# Reshaping a minibinder for a Nitriliruptor DUF4399 protein

A histidine sits between an isoleucine and a threonine on one loop of our target, a DUF4399 domain-containing protein from Nitriliruptor sp. Its ring can donate or accept hydrogen bonds, at a site otherwise rich in proline, glycine and acidic residues. Against it we set an 86-residue helical minibinder.

Target: MADMDHTDAEDYSIEDQPDDAAARFVSPSDGETVTSPFTVELAADGVELAPVGAPVAGEAHLHVMADIGCYETGELIPGPSDEDEAEGRFHLGDGSDSREIDLEPGTYELCVQLADGIHTAYGDTETITVTVE

Starting binder: QALSRRERRRLRRLARRLREQLDYYEEVFAKRIPGEEFEEELRLYIRFVRRLVRRFPGDGEIARELREIYEEAAELLAEYLRRKHQ

Co-folded model of the target and the binder:
């Protein structure tokens, strides 16, 4: 006798997003000392980078968060607003993989994260520590 | 025009996420008049929602919600432009 277990767990399905999607830092290196402004160079694995506006399957853009950590998968990352950078959010909404970040001197944890075209967070993240002089 | 059960669930999730993002745009605008980056993104958002409205017409709950999202986003852009130019 066949036991039919139909467990359809699609409430938070990111079926348009690959399971192996990830964001990582190319530079700076973890523990590096930089001067502001400094350039982050980033990479996206498992997705194509694209501008914001449309949640197209397999397309994403990048966010960097300073001292606030990354968002949970499925959360909306706030932006754009004039207060984003003062609140520790830096985004690459044009689909680029590098940008300048301007921070006051101090030690920061930077977290890089993918989001879809309407800023829904997903994928594996990476956190590095930098010291800004 | 008839959506499968899976397509309906996907579209409903998309509409929910679109509504959440619109609520955020409205929150930003309520605090202060944002800059050009906000306008550029809002215009792309509106274009996307308009495509969905045209692709999924009708009078079902999802279609009505997409039209409401579109209309509210368009009104937000119009108000932004009026206040930006004052």
């Amino acid at each position: 006798m066949a036991d039919m277990d139909h467990t359809d767990a699609e409430d938070y399905s990111i079926e348009d997003q690959p399971d192996d999607a990830a964001a990582r830092f190319v530079s700076p290196s973890d523990g590096e000392t930089v001067t502001s402004p400094f350039t982050v160079e980033l990479a996206a694995d498992g997705v194509e980078l694209a501008p914001v506006g449309a949640p197209v399957a397999g397309e994403a853009h990048l966010h960097v968060m300073a001292d606030i950590g990354c968002y949970e998968t499925g959360e909306l990352i706030p932006g754009p607003s004039d207060e984003d950078e003062a609140e520790g959010r830096f985004h690459l909404g044009d689909g680029s993989d590098s940008r300048e970040i301007d921070l006051e001197p101090g030690t920061y944890e930077l977290c890089v994260q993918l989001a879809d075209g309407i800023h829904t967070a997903y994928g594996d993240t990476e956190t590095i520590t930098v010291t800004v002089e | 025009q008839a959506l499968s059960r899976r397509e309906r669930r996907r579209l409903r999730r998309l509409a929910r996420r679109l509504r959440e993002q619109l609520d955020y745009y409205e929150e930003v605008f309520a605090k202060r008049i944002p800059g050009e980056e906000f306008e550029e993104e809002l215009r792309l958002y509106i274009r996307f929602v308009r495509r969905l409205v045209r692709r999924f017409p009708g009078d079902g709950e999802i279609a009505r919600e997409l039209r409401e999202i579109y209309e509210e986003a368009a009104e937000l852009l119009a108000e932004y432009l009026r206040r930006k130019h004052q």

Nothing here has been measured: both structures and outcomes are computational predictions. Each mutant is built on and compared with the current lead, the best design so far.

## 1. Is predicted binding impaired by Leu14→Gln/Tyr45→Ser?

Result: Yes, severely. In the starting binder, these residues cover the target's Pro55 and Ile118 from the first and second helices, respectively. The mutant finds no reliable placement, perhaps because both replacements sacrifice hydrophobic surface.

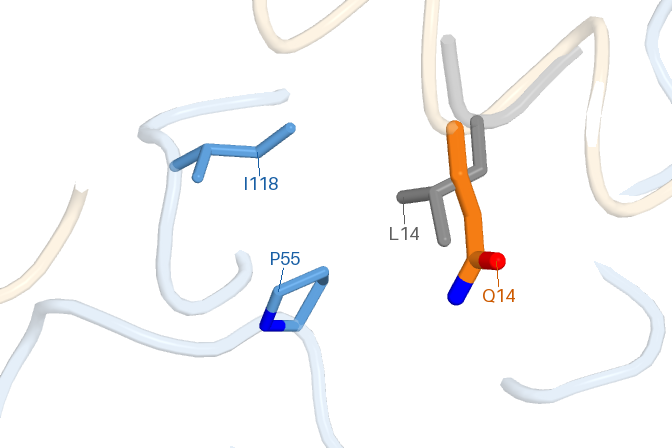
Leu14→Gln overlaid on the earlier pose near Pro55 and Ile118, with the old side chain gray, the new one orange and target residues blue. Dashes in these pictures mark polar contacts in a single prediction; the text follows the consensus of the predictions, so the two can differ.

## 2. Say we engineer in Arg6→Glu/Arg13→Lys. Gain, loss or no real change in predicted binding?

Result: No real change. First-helix position 6 makes no lasting contact either way. Lys13 drops arginine's salt bridge to the target's Glu15, while the binder's Leu11 picks up target Ile14. The starting design stays.

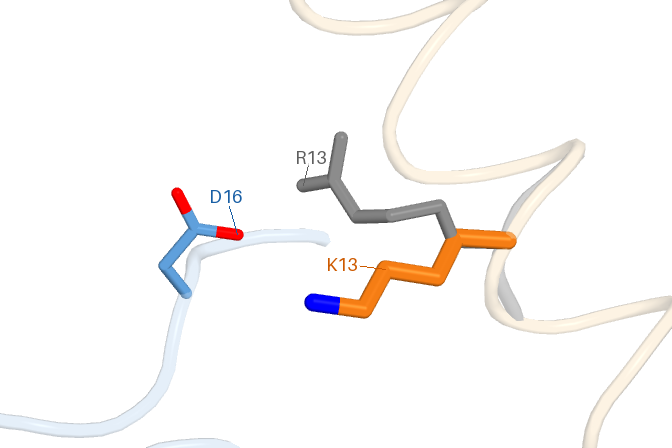
Arg13→Lys near target Asp16, with the old binder overlaid on the new pose.

## 3. Does Glu41→Leu undermine the current lead's modelled binding?

Result: Yes, badly. From the second helix, Glu41 rests against the target's Val52 and Pro80 and hydrogen-bonds to His119. Leucine cannot make that bond, which may explain why no convincing complex emerges.

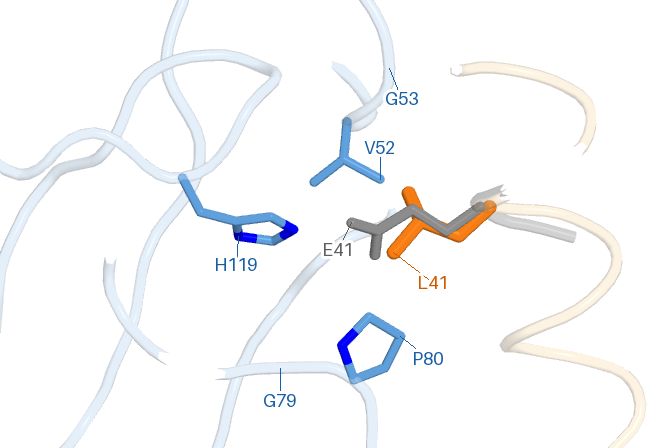
Glu41→Leu overlaid on the earlier pose, near target Val52, Pro80 and His119.

## 4. If Phe38→Tyr is made, does predicted binding suffer?

Result: No, it improves, giving a new lead. Both rings only graze the target's Pro80 from the second helix, so the contacts don't explain the added hydroxyl's benefit.

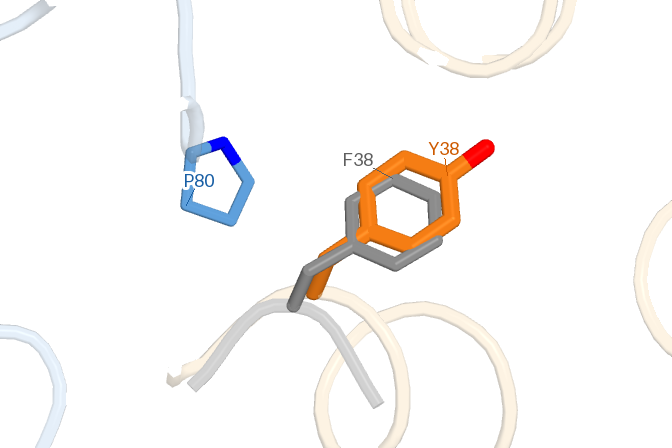
Phe38→Tyr beside target Pro80.

## 5. Where does Arg13→Lys/Gln21→Arg/Pro34→Ala/Phe56→Tyr stand against the current lead in predicted binding?

Result: Ahead, and all four replacements carry forward. On the first helix, Gln21 lies against the target's Leu76 and His119. Arginine, longer and positively charged, keeps both, reaches Ile118, and hydrogen-bonds to His119 and the Gly79 backbone.

Positions 13 and 56 hold no steady contact here, and loop position 34 only brushes the target. The binder's Arg32 loses salt bridges as its Ile33 settles against target Ser81 and Glu83. Arg21 is a plausible contributor, but this mutant cannot separate the four.

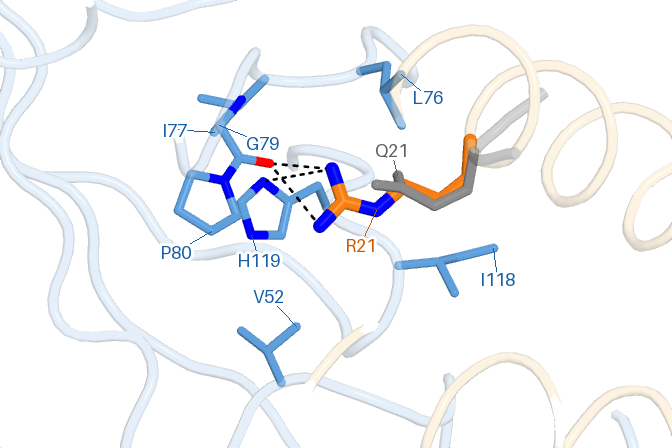
Gln21→Arg among target Leu76, Gly79, Ile118 and His119.

## 6. Is predicted binding impaired by Leu18→Tyr/Leu52→Met?

Result: Yes, greatly. First-helix position 18 still meets the target's Ile118, but the binder's Arg21 and Tyr45 lose hold of it, and new hydrogen bonds elsewhere don't compensate. The bulkier ring may crowd this patch, though Met52, making no steady target contact, could share the blame.

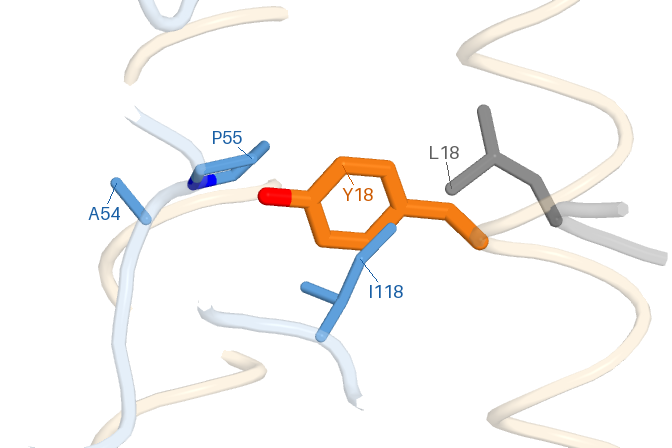
Leu18→Tyr near target Ala54, Pro55 and Ile118.

## 7. Suppose we introduce Ala15→Met/Ile33→Gly. Does predicted binding rise, fall or hold?

Result: It falls steeply, with no dependable pose. Ala15 has no lasting target contact, but Ile33 nestles against the target's Ser81 and Glu83 and forms a backbone-to-backbone hydrogen bond with Asp82. Glycine removes the side chain and may loosen the binder's loop; methionine's share is unknown.

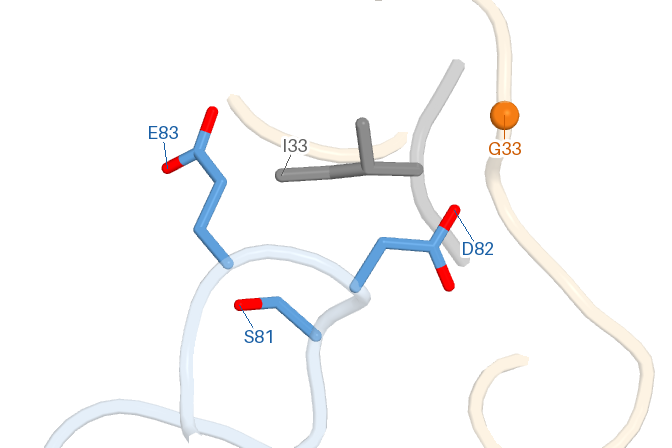
Ile33→Gly beside target Ser81, Asp82 and Glu83.

## 8. Does Tyr25→Phe undermine the current lead's expected binding?

Result: No, it builds on it and becomes the lead. Neither first-helix ring steadily touches the target, so removing the hydroxyl may act indirectly. The binder's Glu37 gains target Pro80, while its Leu44 and Tyr45 lose Gly53 and Ile118, shifts that offer no clear explanation.

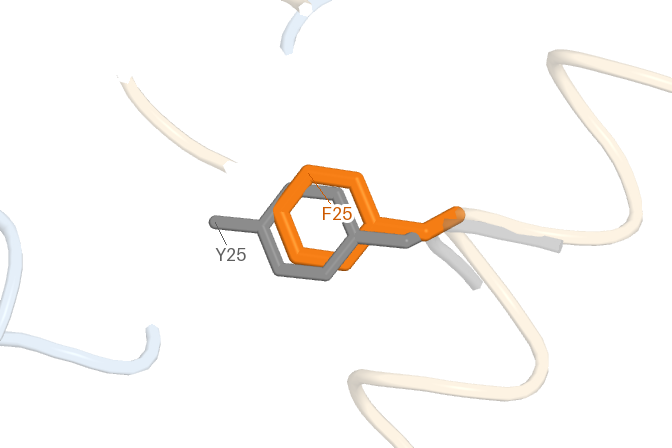
Tyr25→Phe, with no target residue close enough to draw.

## 9. If Arg17→Leu/Tyr24→Met is made, does predicted binding suffer?

Result: No, it improves, and both first-helix replacements are kept. Arg17 gives up a salt bridge to the target's Asp116 and contacts with Ile118 and Thr120. Tyr24 gives up a hydrogen bond to the Gly79 backbone.

The pose shifts: Leu17, Met24 and the binder's Glu20 now gather around target Leu76, with Met24 retaining Pro78. Covering this greasy loop plausibly outweighs the lost polar bonds, though neither replacement is tested alone.

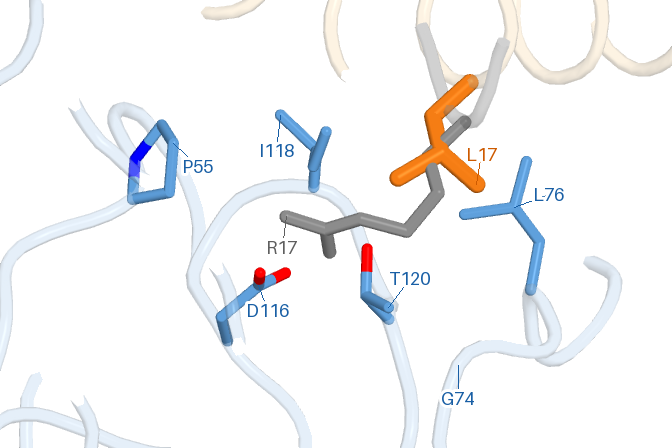
Arg17→Leu near target Leu76, Asp116, Ile118 and Thr120.

## 10. Where does Arg21→Met stand against the current lead in predicted binding?

Result: Far behind. Arg21 hydrogen-bonds to the target's Gly79 backbone while lying along Ile118 and His119. Methionine is long and flexible but lacks the charge and hydrogen-bond donors, a likely reason the mutant has no trustworthy pose.

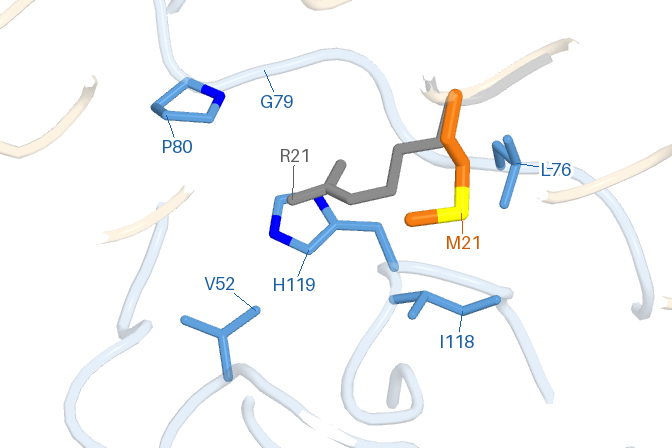
Arg21→Met overlaid on the earlier pose, near target Gly79, Ile118 and His119.

## 11. Is predicted binding impaired by Glu37→Gln?

Result: No, it is about the same, and the lead stays. Gln37, on the second helix, keeps contact with the target's Pro80 but loses the hydrogen bond to His91, which therefore looks dispensable.

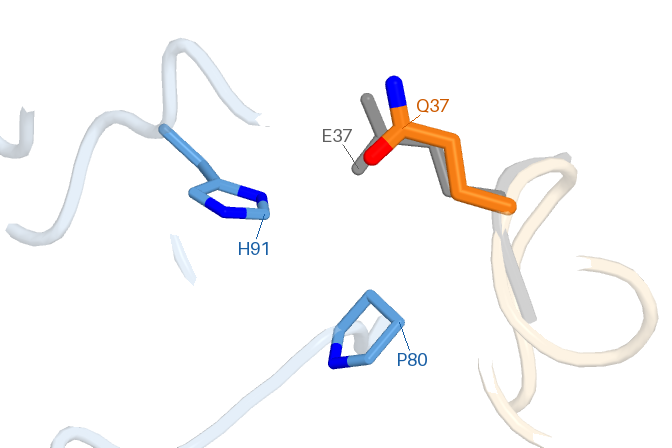
Glu37→Gln beside target Pro80 and His91.

## 12. Say we engineer in Glu41→His. Gain, loss or no real change in predicted binding?

Result: Loss. Histidine still meets the target's Val52 and Pro80 but misses the hydrogen bond to His119, and the binder's Arg21 slips off Ile118. Filling the space is apparently not enough.

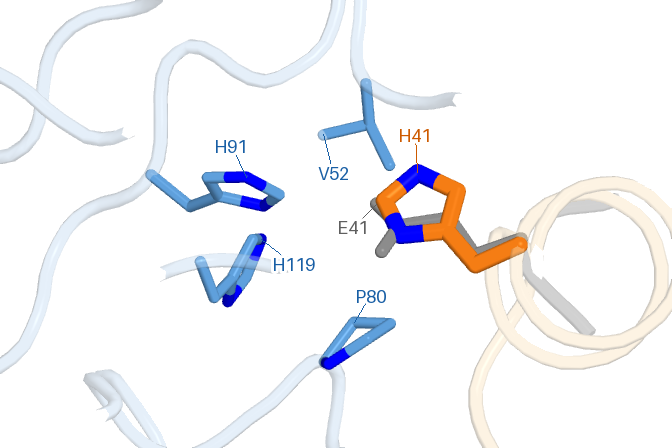
Glu41→His among target Val52, Pro80, His91 and His119.

## 13. Does Arg6→Glu/Asp23→Glu/Ile33→Val/Glu71→Ala undermine the current lead's modelled binding?

Result: No, it keeps pace without displacing the lead. Val33, branched like isoleucine, preserves the backbone bond to the target's Asp82 and contact with Glu83, losing Ser81. Glu6 sits near the like-charged target Glu15, perhaps offset by new salt bridges from the binder's Arg9 and Lys31. Positions 23 and 71 make no lasting contact.

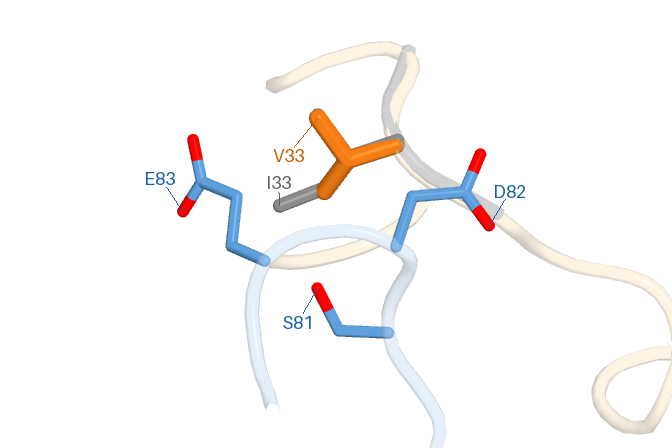
Ile33→Val beside target Ser81, Asp82 and Glu83.

## 14. If Arg10→Tyr/Glu41→Ser is made, does predicted binding suffer?

Result: Yes, heavily. First-helix Tyr10 keeps the target's Ser13 but cannot replace arginine's salt bridge to Asp16. The short Ser41 retains Pro80 while losing Val52 and His119. The binder's Tyr56 also releases target Glu10. Either replacement could be responsible.

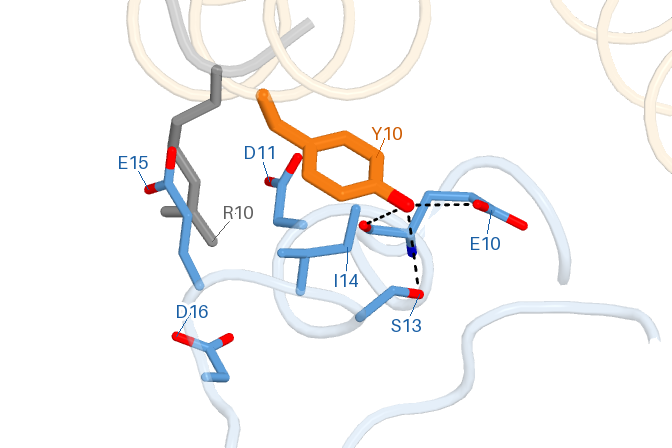
Arg10→Tyr near target Ser13, Glu15 and Asp16.

## 15. Where does Leu11→His/Ile33→His/Glu41→Gln/Phe48→Met stand against the current lead in predicted binding?

Result: Far behind. His11 and His33 add hydrogen bonds to the target's Glu10 backbone and Asp82, respectively. However, Gln41 loses the His119 bond. On the same helix, Phe48 spans target Ala9, Ala54, Pro55 and Ile118, whereas methionine reaches only Ala54. These losses are the likeliest culprits, though neither is isolated.

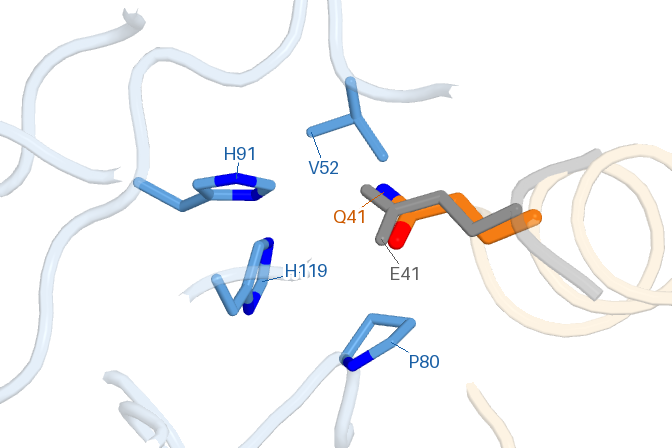
Glu41→Gln among target Val52, Pro80, His91 and His119.

## 16. Is predicted binding impaired by Arg21→Gln?

Result: Yes. The original glutamine hydrogen-bonds to the target's Ile118 backbone instead of Gly79's and no longer touches His119, while the binder's Leu18 loses Ile118. The setback is milder than with methionine, suggesting that hydrogen bonding helps and arginine's reach or charge adds more.

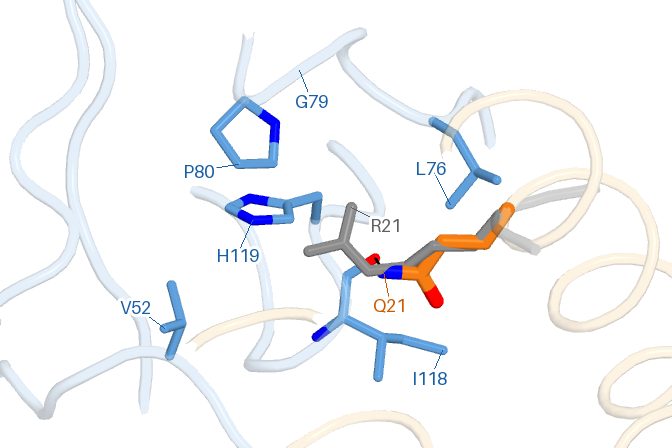
Arg21→Gln near target Gly79, Ile118 and His119.

## What this target wants

The best design is mutant 9, predicted to bind far better than the start, with a confidently modelled interface. It carries Arg13→Lys/Arg17→Leu/Gln21→Arg/Tyr24→Met/Tyr25→Phe/Pro34→Ala/Phe38→Tyr/Phe56→Tyr.

Final binder: QALSRRERRRLRKLARLLRERLDMFEEVFAKRIAGEEYEEELRLYIRFVRRLVRRYPGDGEIARELREIYEEAAELLAEYLRRKHQ

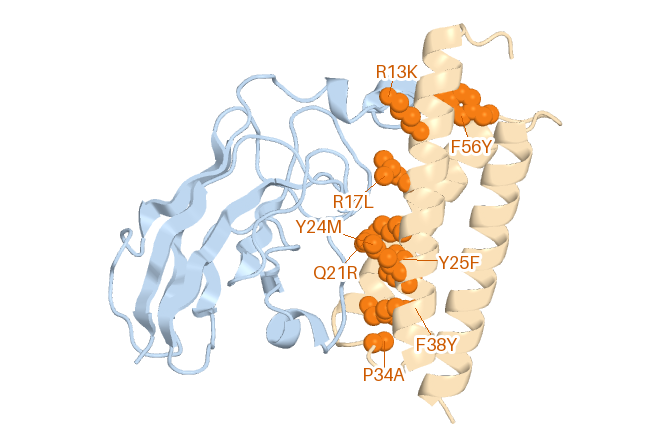
The final complex, with the target pale blue, the binder pale orange and side chains that differ from the start as orange spheres.

The predictions most clearly favor two charged binder residues: Arg21, reaching the target's Gly79 backbone, and Glu41, hydrogen-bonding to His119. Phe25 and Tyr38 also help, for reasons the contacts leave open.

Evidence from combined replacements favors hydrophobic cover around that pair: Leu17 and Met24 on the target's Leu76, Leu18 on Ile118, Phe48 across Ala54 and Pro55, and isoleucine or valine at 33 beside Glu83. The binder's Arg10, Lys13 and Arg51 form salt bridges with the target's acidic N-terminal stretch, although position 13's comes and goes and position 51 is untested.

The predictions argue against replacing Arg21 or Glu41, even with polar lookalikes. More tentatively, they discourage extra bulk at 18, glycine at 33, losing the ring at 48, and stripping hydrophobic surface from 14 and 45 together.